A binder at this site had to cover exposed hydrophobic side chains, find hydrogen-bond partners for a stretch of accessible backbone, and accommodate nearby lysines and arginines. The target was a flavoprotein domain-containing protein from a Planctomycetota bacterium.

Target sequence: MRTNTDIVVGVTGSAAAFKAVSIVSRLIKEGRRVEVVLTPAALKFVGSASFEGLTGRPVLSDFFTHQDQPIHVRLAERAGCLLIAPATAATVCKIAYGIADNLLVATALCFHTKPRFIAPAMEERMFMSGPVQRAIRLLESDGWRIIGPVEGRLASGKTAKGRLAEPEIIVKEVLSSLEGKA

The binder was a 74-residue minibinder that met the target with its second and third helices.

Starting sequence: SEDLDAMTMPELVERIKELYKEAMEKVKNERLKASLRSYYEDVIKYYKEVGDGDDELYDAMKDFIRLLKEEIAS

Folding the sequences together gives this model.
């Protein structure tokens, strides 16, 4: 029996990982069934428990859970779409070039025809670099929808491009895609 | 009506502590309370490690205040 999951939300390791809690909360309030995958790096910022009470489902973080089955294949089969937010430079590049060294990237590579969204968040110079920009173009050519990054205003008044897109915007983009109209 | 964009990170932290205490009293859903507690602990821990000046944490603190207010009002 296939478990119904509307959205798998992948969370990678940066301070923007805290904003993923807001994204998941909003998706749940919209009545969506959400599963969360954390990379090992994301666990250094936000623990599984921060998501589990929101989703009502176990959070997955690595291949070696002593579960039956290749978990990354099963996630991709049961999910309606994949959202990765935040996506680090490493994650963007790993997906673009097929370097499946963690559960999230392995799962992402199993999404062939279903909607796939990635919201980059990284230091501005990293985002603007040749390698990251090439990886983003590869993702776009593979059918990924890129959301942001944006310029953000600091408390000091400075701005920097590379901040995670607003949770509201990310949720809106994903939900409109699931409704089958755009 | 609070202007979160005008608050410093220490001010946001104090506001989070106030709202977190209220949420633990008023929010009825135990599963939700456990997530709010875990997330609170994660935010405070990271803030203690990095201090002021992390822009993504600043934004997340503002979002957390909004989340806490919504859950208290539910």
């Amino acid at each position: 029996m296939r478990t119904n999951t509307d959205i798998v939300v992948g969370v990678t390791g940066s301070a923007a990982a805290f904003k993923a809690v807001s994204i998941v909360s909003r998706l749940i309030k919209e009545g969506r069934r959400v599963e969360v995958v954390l990379t090992p790096a994301a666990l250094k910022f936000v623990g599984s428990a921060s998501f589990e009470g929101l989703t009502g489902r176990p959070v997955l973080s690595d291949f070696f859970t002593h579960q039956d089955q290749p978990i990354h294949v099963r996630l991709a089969e049961r999910a309606g779409c994949l959202l990765i937010a935040p996506a680090t430079a490493a994650t963007v590049c790993k997906i673009a070039y097929g370097i499946a060294d963690n559960l999230l990237v392995a799962t992402a590579l199993c999404f062939h025809t279903k909607p796939r969204f990635i919201a980059p968040a990284m230091e501005e110079r990293m985002f603007m670099s040749g390698p990251v920009q090439r990886a983003i173009r590869l993702l776009e050519s593979d059918g990924w929808r890129i959301i942001g990054p944006v310029e953000g205003r600091l408390a000091s008044g400075k701005t920097a491009k590379g901040r995670l897109a607003e949770p509201e915007i990310i949720v809106k983009e994903v939900l409109s895609s699931l409704e089958g109209k755009a | 009506s609070e202007d979160l964009d005008a608050m410093t990170m220490p001010e946001l932290v104090e506001r989070i502590k106030e709202l977190y205490k209220e949420a633990m009293e008023k929010v009825k859903n135990e599963r939700l309370k456990a997530s709010l507690r875990s997330y609170y602990e994660d935010v405070i821990k990271y803030y203690k490690e990095v201090g002021d000046g992390d822009d993504e944490l600043y934004d997340a603190m503002k979002d957390f205040i909004r989340l806490l207010k919504e859950e208290i009002a539910s």

All structures and mutation effects described here were computed, not measured. Each variant was made from, and compared with, the working design, which was initially the starting sequence.

Tyr46Lys with Leu67Gln was expected to hurt badly. In helix 2, the binder's Tyr46 had rested against target Ala15, Phe18 and Phe45. Lysine kept both phenylalanines but lost Ala15, and its charge probably suited this nonpolar patch poorly. Binder position 67 only grazed the target with either residue.

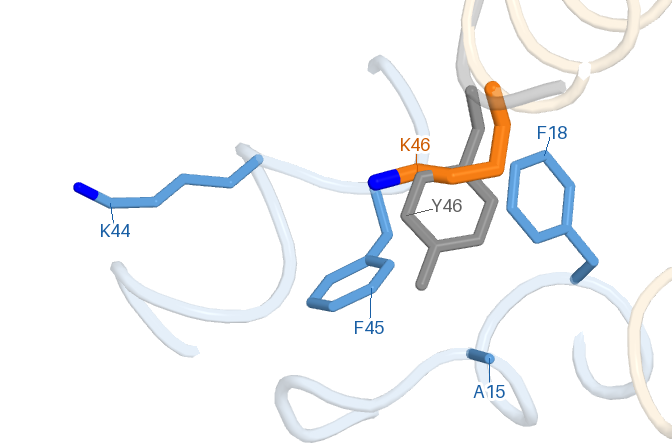
Tyr46Lys beside target Ala15, Phe18 and Phe45, with the old side chain gray, the new one orange and target residues blue. Here and below, any dashes link polar atoms that lie close in one sampled model; the text goes by what most predictions agree on, which may be fewer bonds.

Ser38Asp and Glu70Gln together were expected to hurt. The binder's Ser38 had hydrogen-bonded to the side chain and backbone of target Ser50, whereas aspartate merely lay against target Ala49. In helix 3, neutral Gln70 gave up a salt bridge to target Lys29. Either loss could have mattered.

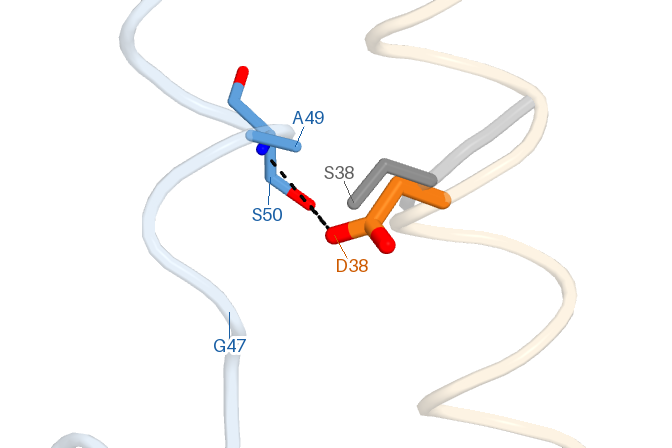
Ser38Asp near target Gly47, Ala49 and Ser50.

The next variant, Ser38Tyr with Glu56Ile, was also expected to hurt. Tyrosine still touched target Ala49 and Ser50, but without the serine's hydrogen bonds. Isoleucine stayed against target Ala15 and Ala16 while losing the glutamate's salt bridge to Lys19 and hydrogen bond to the Leu164 backbone. Packing apparently did not replace these polar links.

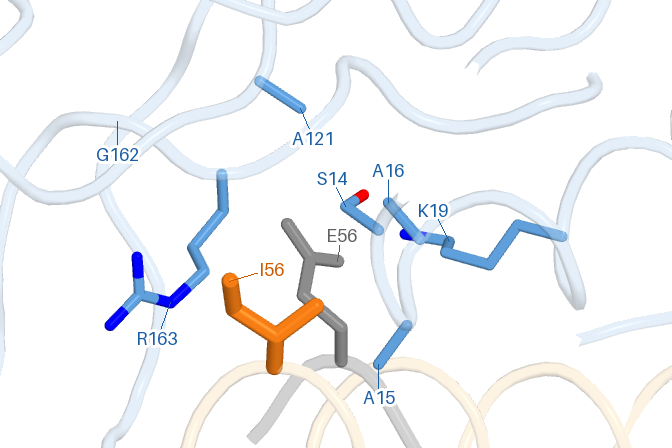
Glu56Ile among target Ala15, Ala16, Lys19 and Arg163.

Combining Tyr46His with Asp55Lys was expected to hurt severely. The smaller histidine ring no longer reached target Ala15. In helix 3, lysine removed a salt bridge to target Arg163 and settled along target Arg153 to Ala155, bringing positive charge into an already positive neighborhood.

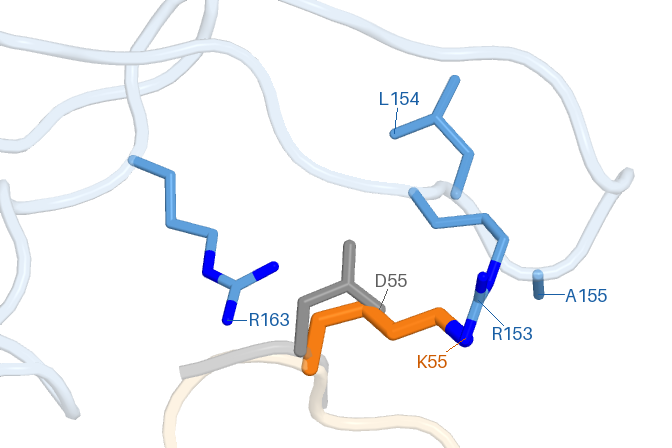
Asp55Lys beside target Arg153, Leu154, Ala155 and Arg163.

Asp42Ser plus Tyr58His was expected to hurt. The binder's Asp42 had hydrogen-bonded to target Ser50 and the Gly47 backbone, and serine seemed too short to do so. Histidine at binder position 58 also lost the tyrosine's contact with target Ala155.

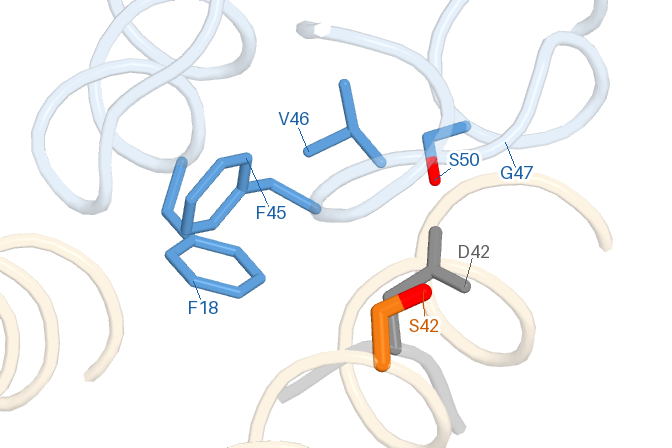
Asp42Ser near target Val46, Gly47 and Ser50.

For Pro10Glu with Asn29Asp, little change was expected. These binder positions, in helix 1 and a loop, made no lasting contact with the target before or after mutation.

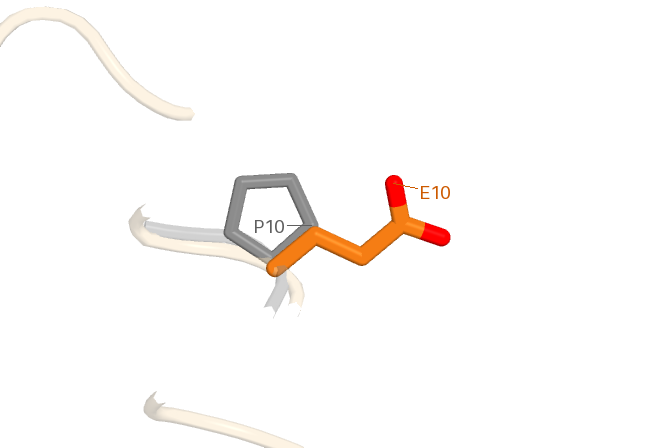
Pro10Glu, with no target residue close enough to be drawn.

Ser35His paired with Asp59Leu was expected to hurt greatly. The binder's Ser35 had hydrogen-bonded to the target backbone at Ala49, Ser50, Gly53 and Leu54, while its Asp59 had formed salt bridges with target Lys19 and Arg163. The variant could not be placed reliably on the target, so its new contacts were unknown.

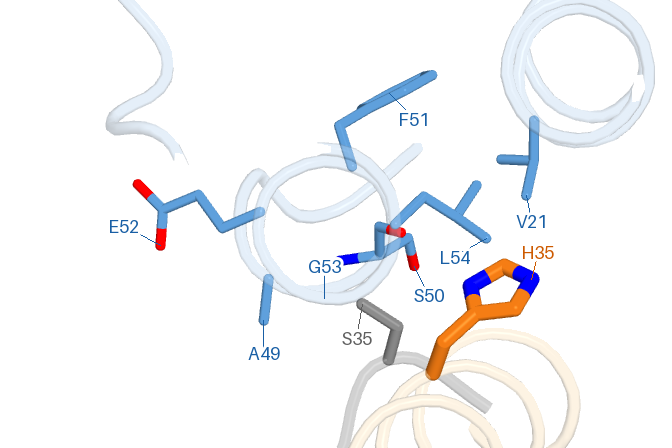
Ser35His near target Ala49, Ser50, Gly53 and Leu54.

Ser35Tyr with Asp63Ile was expected to make little difference. Tyrosine gave up the serine's backbone hydrogen bonds but extended its packing to target Val21, and isoleucine settled against target Lys19 and Pro167. The added nonpolar contact may have offset the lost bonds. Neither mutation was kept.

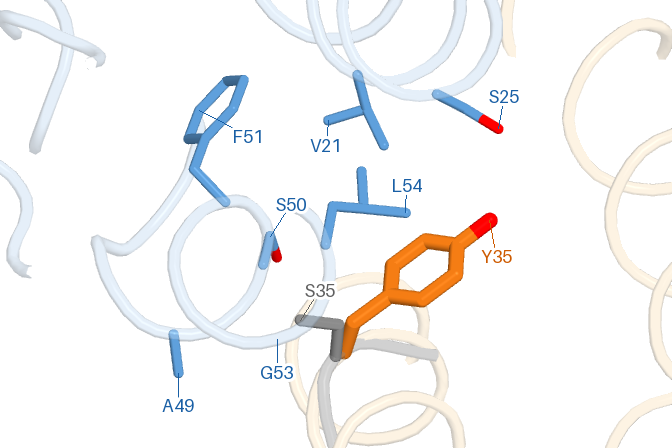
Ser35Tyr beside target Val21, Ser50, Gly53 and Leu54.

A variant carrying Glu56Lys and Ala60Phe was expected to hurt badly. Reversing the charge at binder position 56 removed the salt bridge to target Lys19 and left only contact with target Ala15. The new phenylalanine touched target Phe18 and Lys19, but may have crowded a space that alanine had fitted.

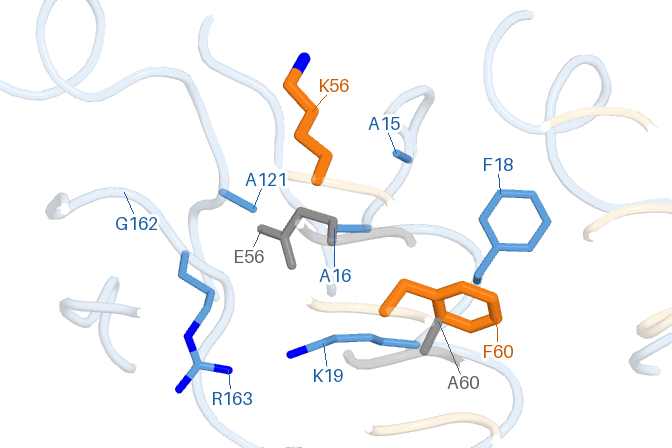
Glu56Lys and Ala60Phe near target Ala15, Phe18, Lys19 and Arg163.

Arg31Lys with Ser35Thr was expected neither to help nor to hurt appreciably. Lysine only brushed target Gly53, where arginine had lain against target Gly53 and Gly56. Threonine retained a hydroxyl and still bonded to the target backbone at Ala49 and Gly53, which plausibly softened the change.

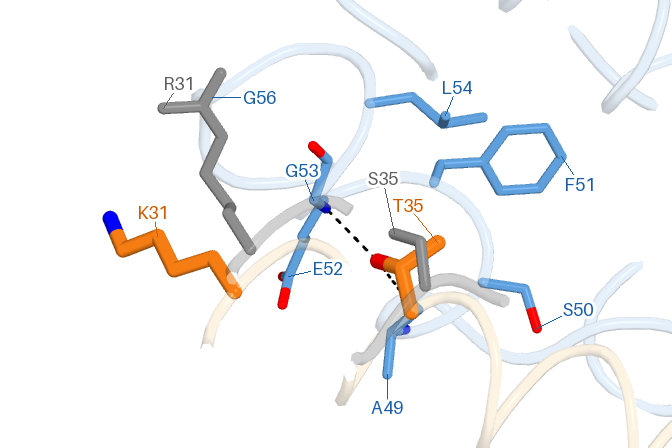
Ser35Thr and Arg31Lys near target Ala49, Ser50, Gly53 and Gly56.

Together, Asp59Tyr and Asp63Ile were expected to hurt severely. Tyrosine found target Gly152 and Arg153 but sacrificed the salt bridges to target Lys19 and Arg163. The binder's Ile63 made the same contacts as in the earlier, neutral variant, so suspicion fell on the loss of Asp59, although that mutation was not tested alone.

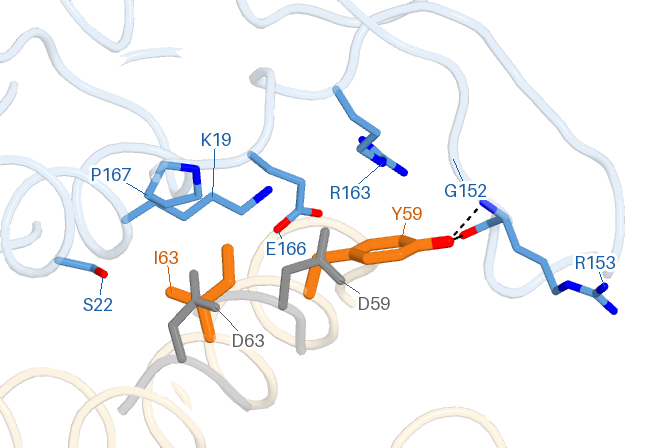
Asp59Tyr and Asp63Ile among target Lys19, Arg153, Arg163 and Pro167.

Asp3Asn with Asp55Leu was expected to help, and this variant became the working design. Leucine surrendered the salt bridge and hydrogen bond to target Arg163 and lay against target Gly152, Arg153 and Arg163. Arginine has a hydrocarbon stem, so it can partner a nonpolar side chain. Binder position 3 stayed out of contact, making position 55 the likelier, though unproven, source of the gain. Elsewhere, the binder's Arg31 loosened from target Gly53 and Gly56.

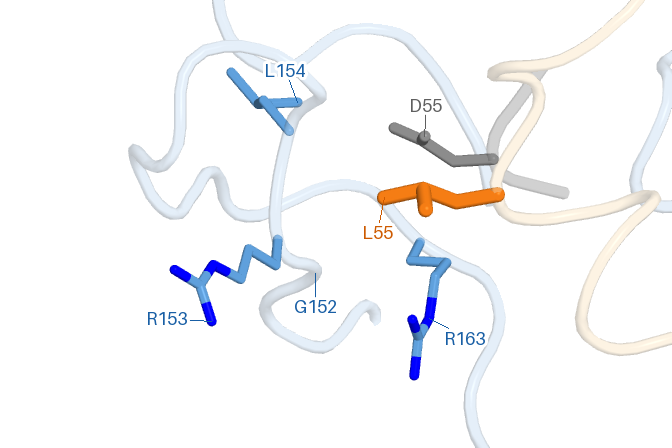
Asp55Leu beside target Gly152, Arg153, Leu154 and Arg163.

On this new background, Tyr46Met with Leu55Asn was expected to hurt greatly. Methionine, like lysine and histidine before it, kept the target's two phenylalanines but missed Ala15, suggesting that hydrophobicity without tyrosine's shape was insufficient. Asparagine gained a hydrogen bond to the target's Ala155 backbone but left Gly152 and Arg153, and may have shared the blame.

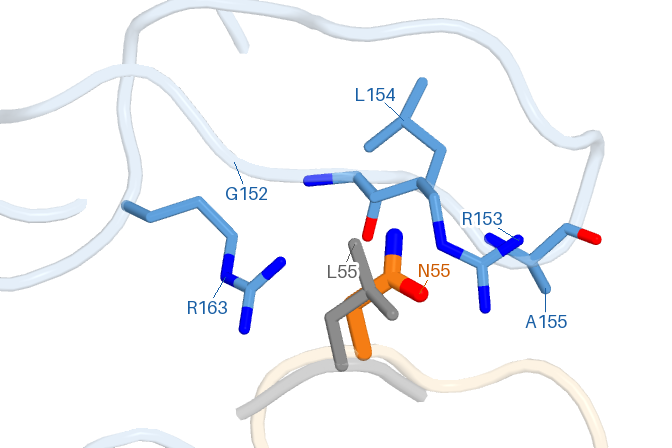
Leu55Asn near target Arg153, Leu154, Ala155 and Arg163.

Asp42Asn and Asp59Glu were jointly expected to hurt badly. Asparagine kept the hydrogen bond to target Ser50 but lost the one to the Gly47 backbone. Glutamate kept the salt bridge to target Arg163 but lost the one to Lys19. Even conservative substitutions, it seemed, could upset contacts that depended on exact charge and reach.

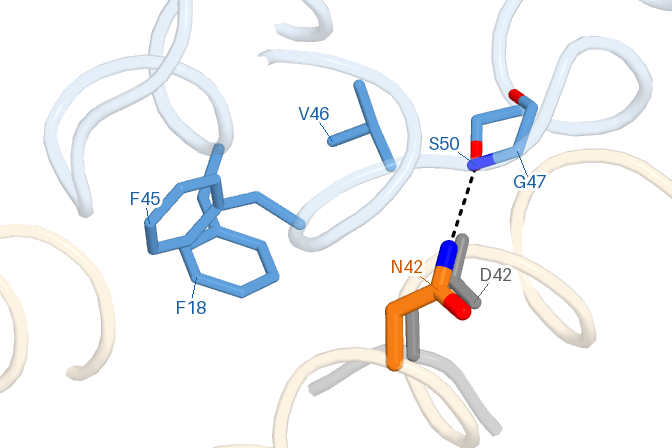
Asp42Asn beside target Phe45, Val46, Gly47 and Ser50.

The pairing of Arg31Glu and Tyr39Leu was expected to help, and both mutations joined the working design. Glutamate rested on target Gly53, which arginine had by then only skimmed. Leucine lost the tyrosine's hydrogen bond to the target's Phe18 backbone and its packing against Ser50, but still covered Phe18 and Val21. The binder's Ser35 meanwhile gained hydrogen bonds to the target backbone at Ser50 and Leu54. Helix 2 may have seated more closely, though neither mutation could be credited alone.

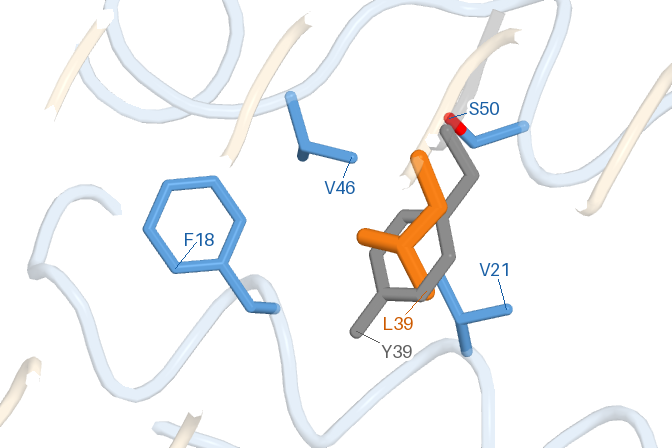
Tyr39Leu near target Phe18, Val21, Val46 and Ser50.

No appreciable effect was expected from Leu32Ile with Val43Ile, and they were not kept. Binder position 32 remained at the fringe of target Gly53 and Leu54, and position 43 remained against target Phe18. Polar links elsewhere, to target Ser14 and Glu166, disappeared without evident cost.

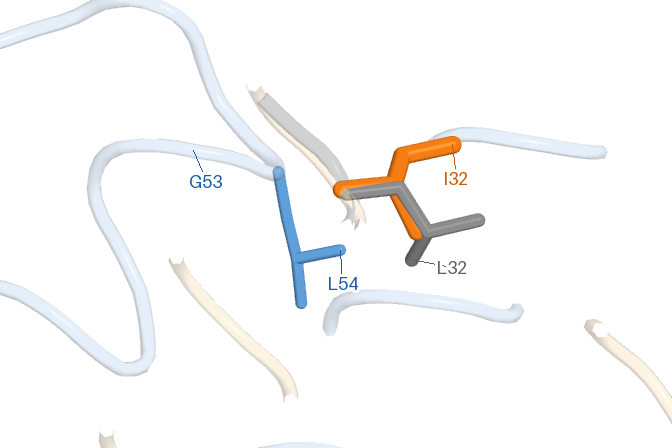
Leu32Ile beside target Gly53 and Leu54.

Ala34Ile with Leu55Ala was expected to be about neutral, leaving the working design unchanged. Binder position 34 scarcely reached target Ala49 either way. Leu55 had by now shifted onto target Leu154 and Arg163, and alanine kept only Leu154. This tolerance suggested that leucine's bulk did not by itself explain the earlier gain.

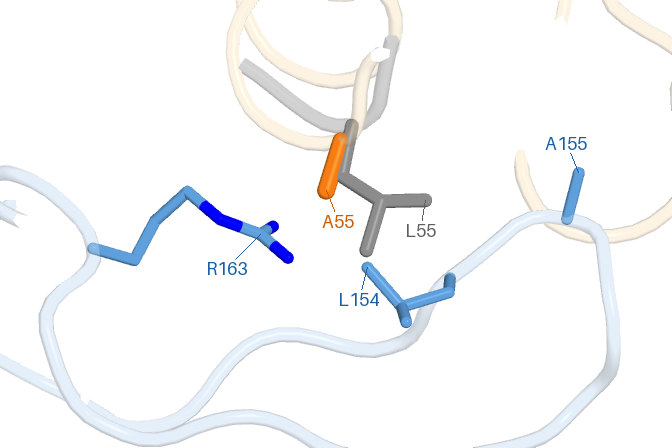
Leu55Ala near target Leu154, Ala155 and Arg163.

The best design overall therefore carried Asp3Asn, Arg31Glu, Tyr39Leu and Asp55Leu. Relative to the start, these mutations together were expected to help greatly, and the interface was predicted with confidence.

Final sequence: SENLDAMTMPELVERIKELYKEAMEKVKNEELKASLRSLYEDVIKYYKEVGDGDLELYDAMKDFIRLLKEEIAS

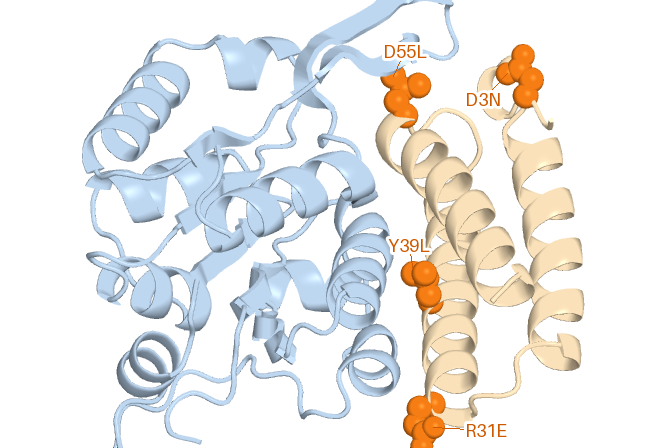
The whole final complex, with the target pale blue, the binder pale orange and the side chains that differ from the start as orange spheres.

The predictions favored a binder that surrounded target Phe18 with nonpolar side chains, here Leu39, Val43, Leu57 and Ala60, with Tyr46 spanning target Ala15, Phe18 and Phe45. Along helix 2, they favored compact hydrogen-bonding residues, Ser38 and Asp42, facing target Ser50 and Gly47. Binder position 35 bonded to the target backbone as serine, but tolerated threonine or tyrosine in the pairs tried.

On helix 3, the preferred residues were leucine or alanine at position 55, followed by Glu56 and Asp59. In the final model, Glu56 hydrogen-bonded to target Ser14 and the Ala15 backbone, and Asp59 paired with target Lys19. Farther along, the binder's Arg66, Glu70 and Glu71 formed salt bridges with target Glu166, Arg26 and Lys29, respectively. Because mutations came in pairs, each warning remained an inference, but the predictions argued against replacing the binder's Tyr46, disturbing Ser38 or Asp42, putting lysine at position 55, removing the acid at 56, or exchanging Asp59 even for glutamate.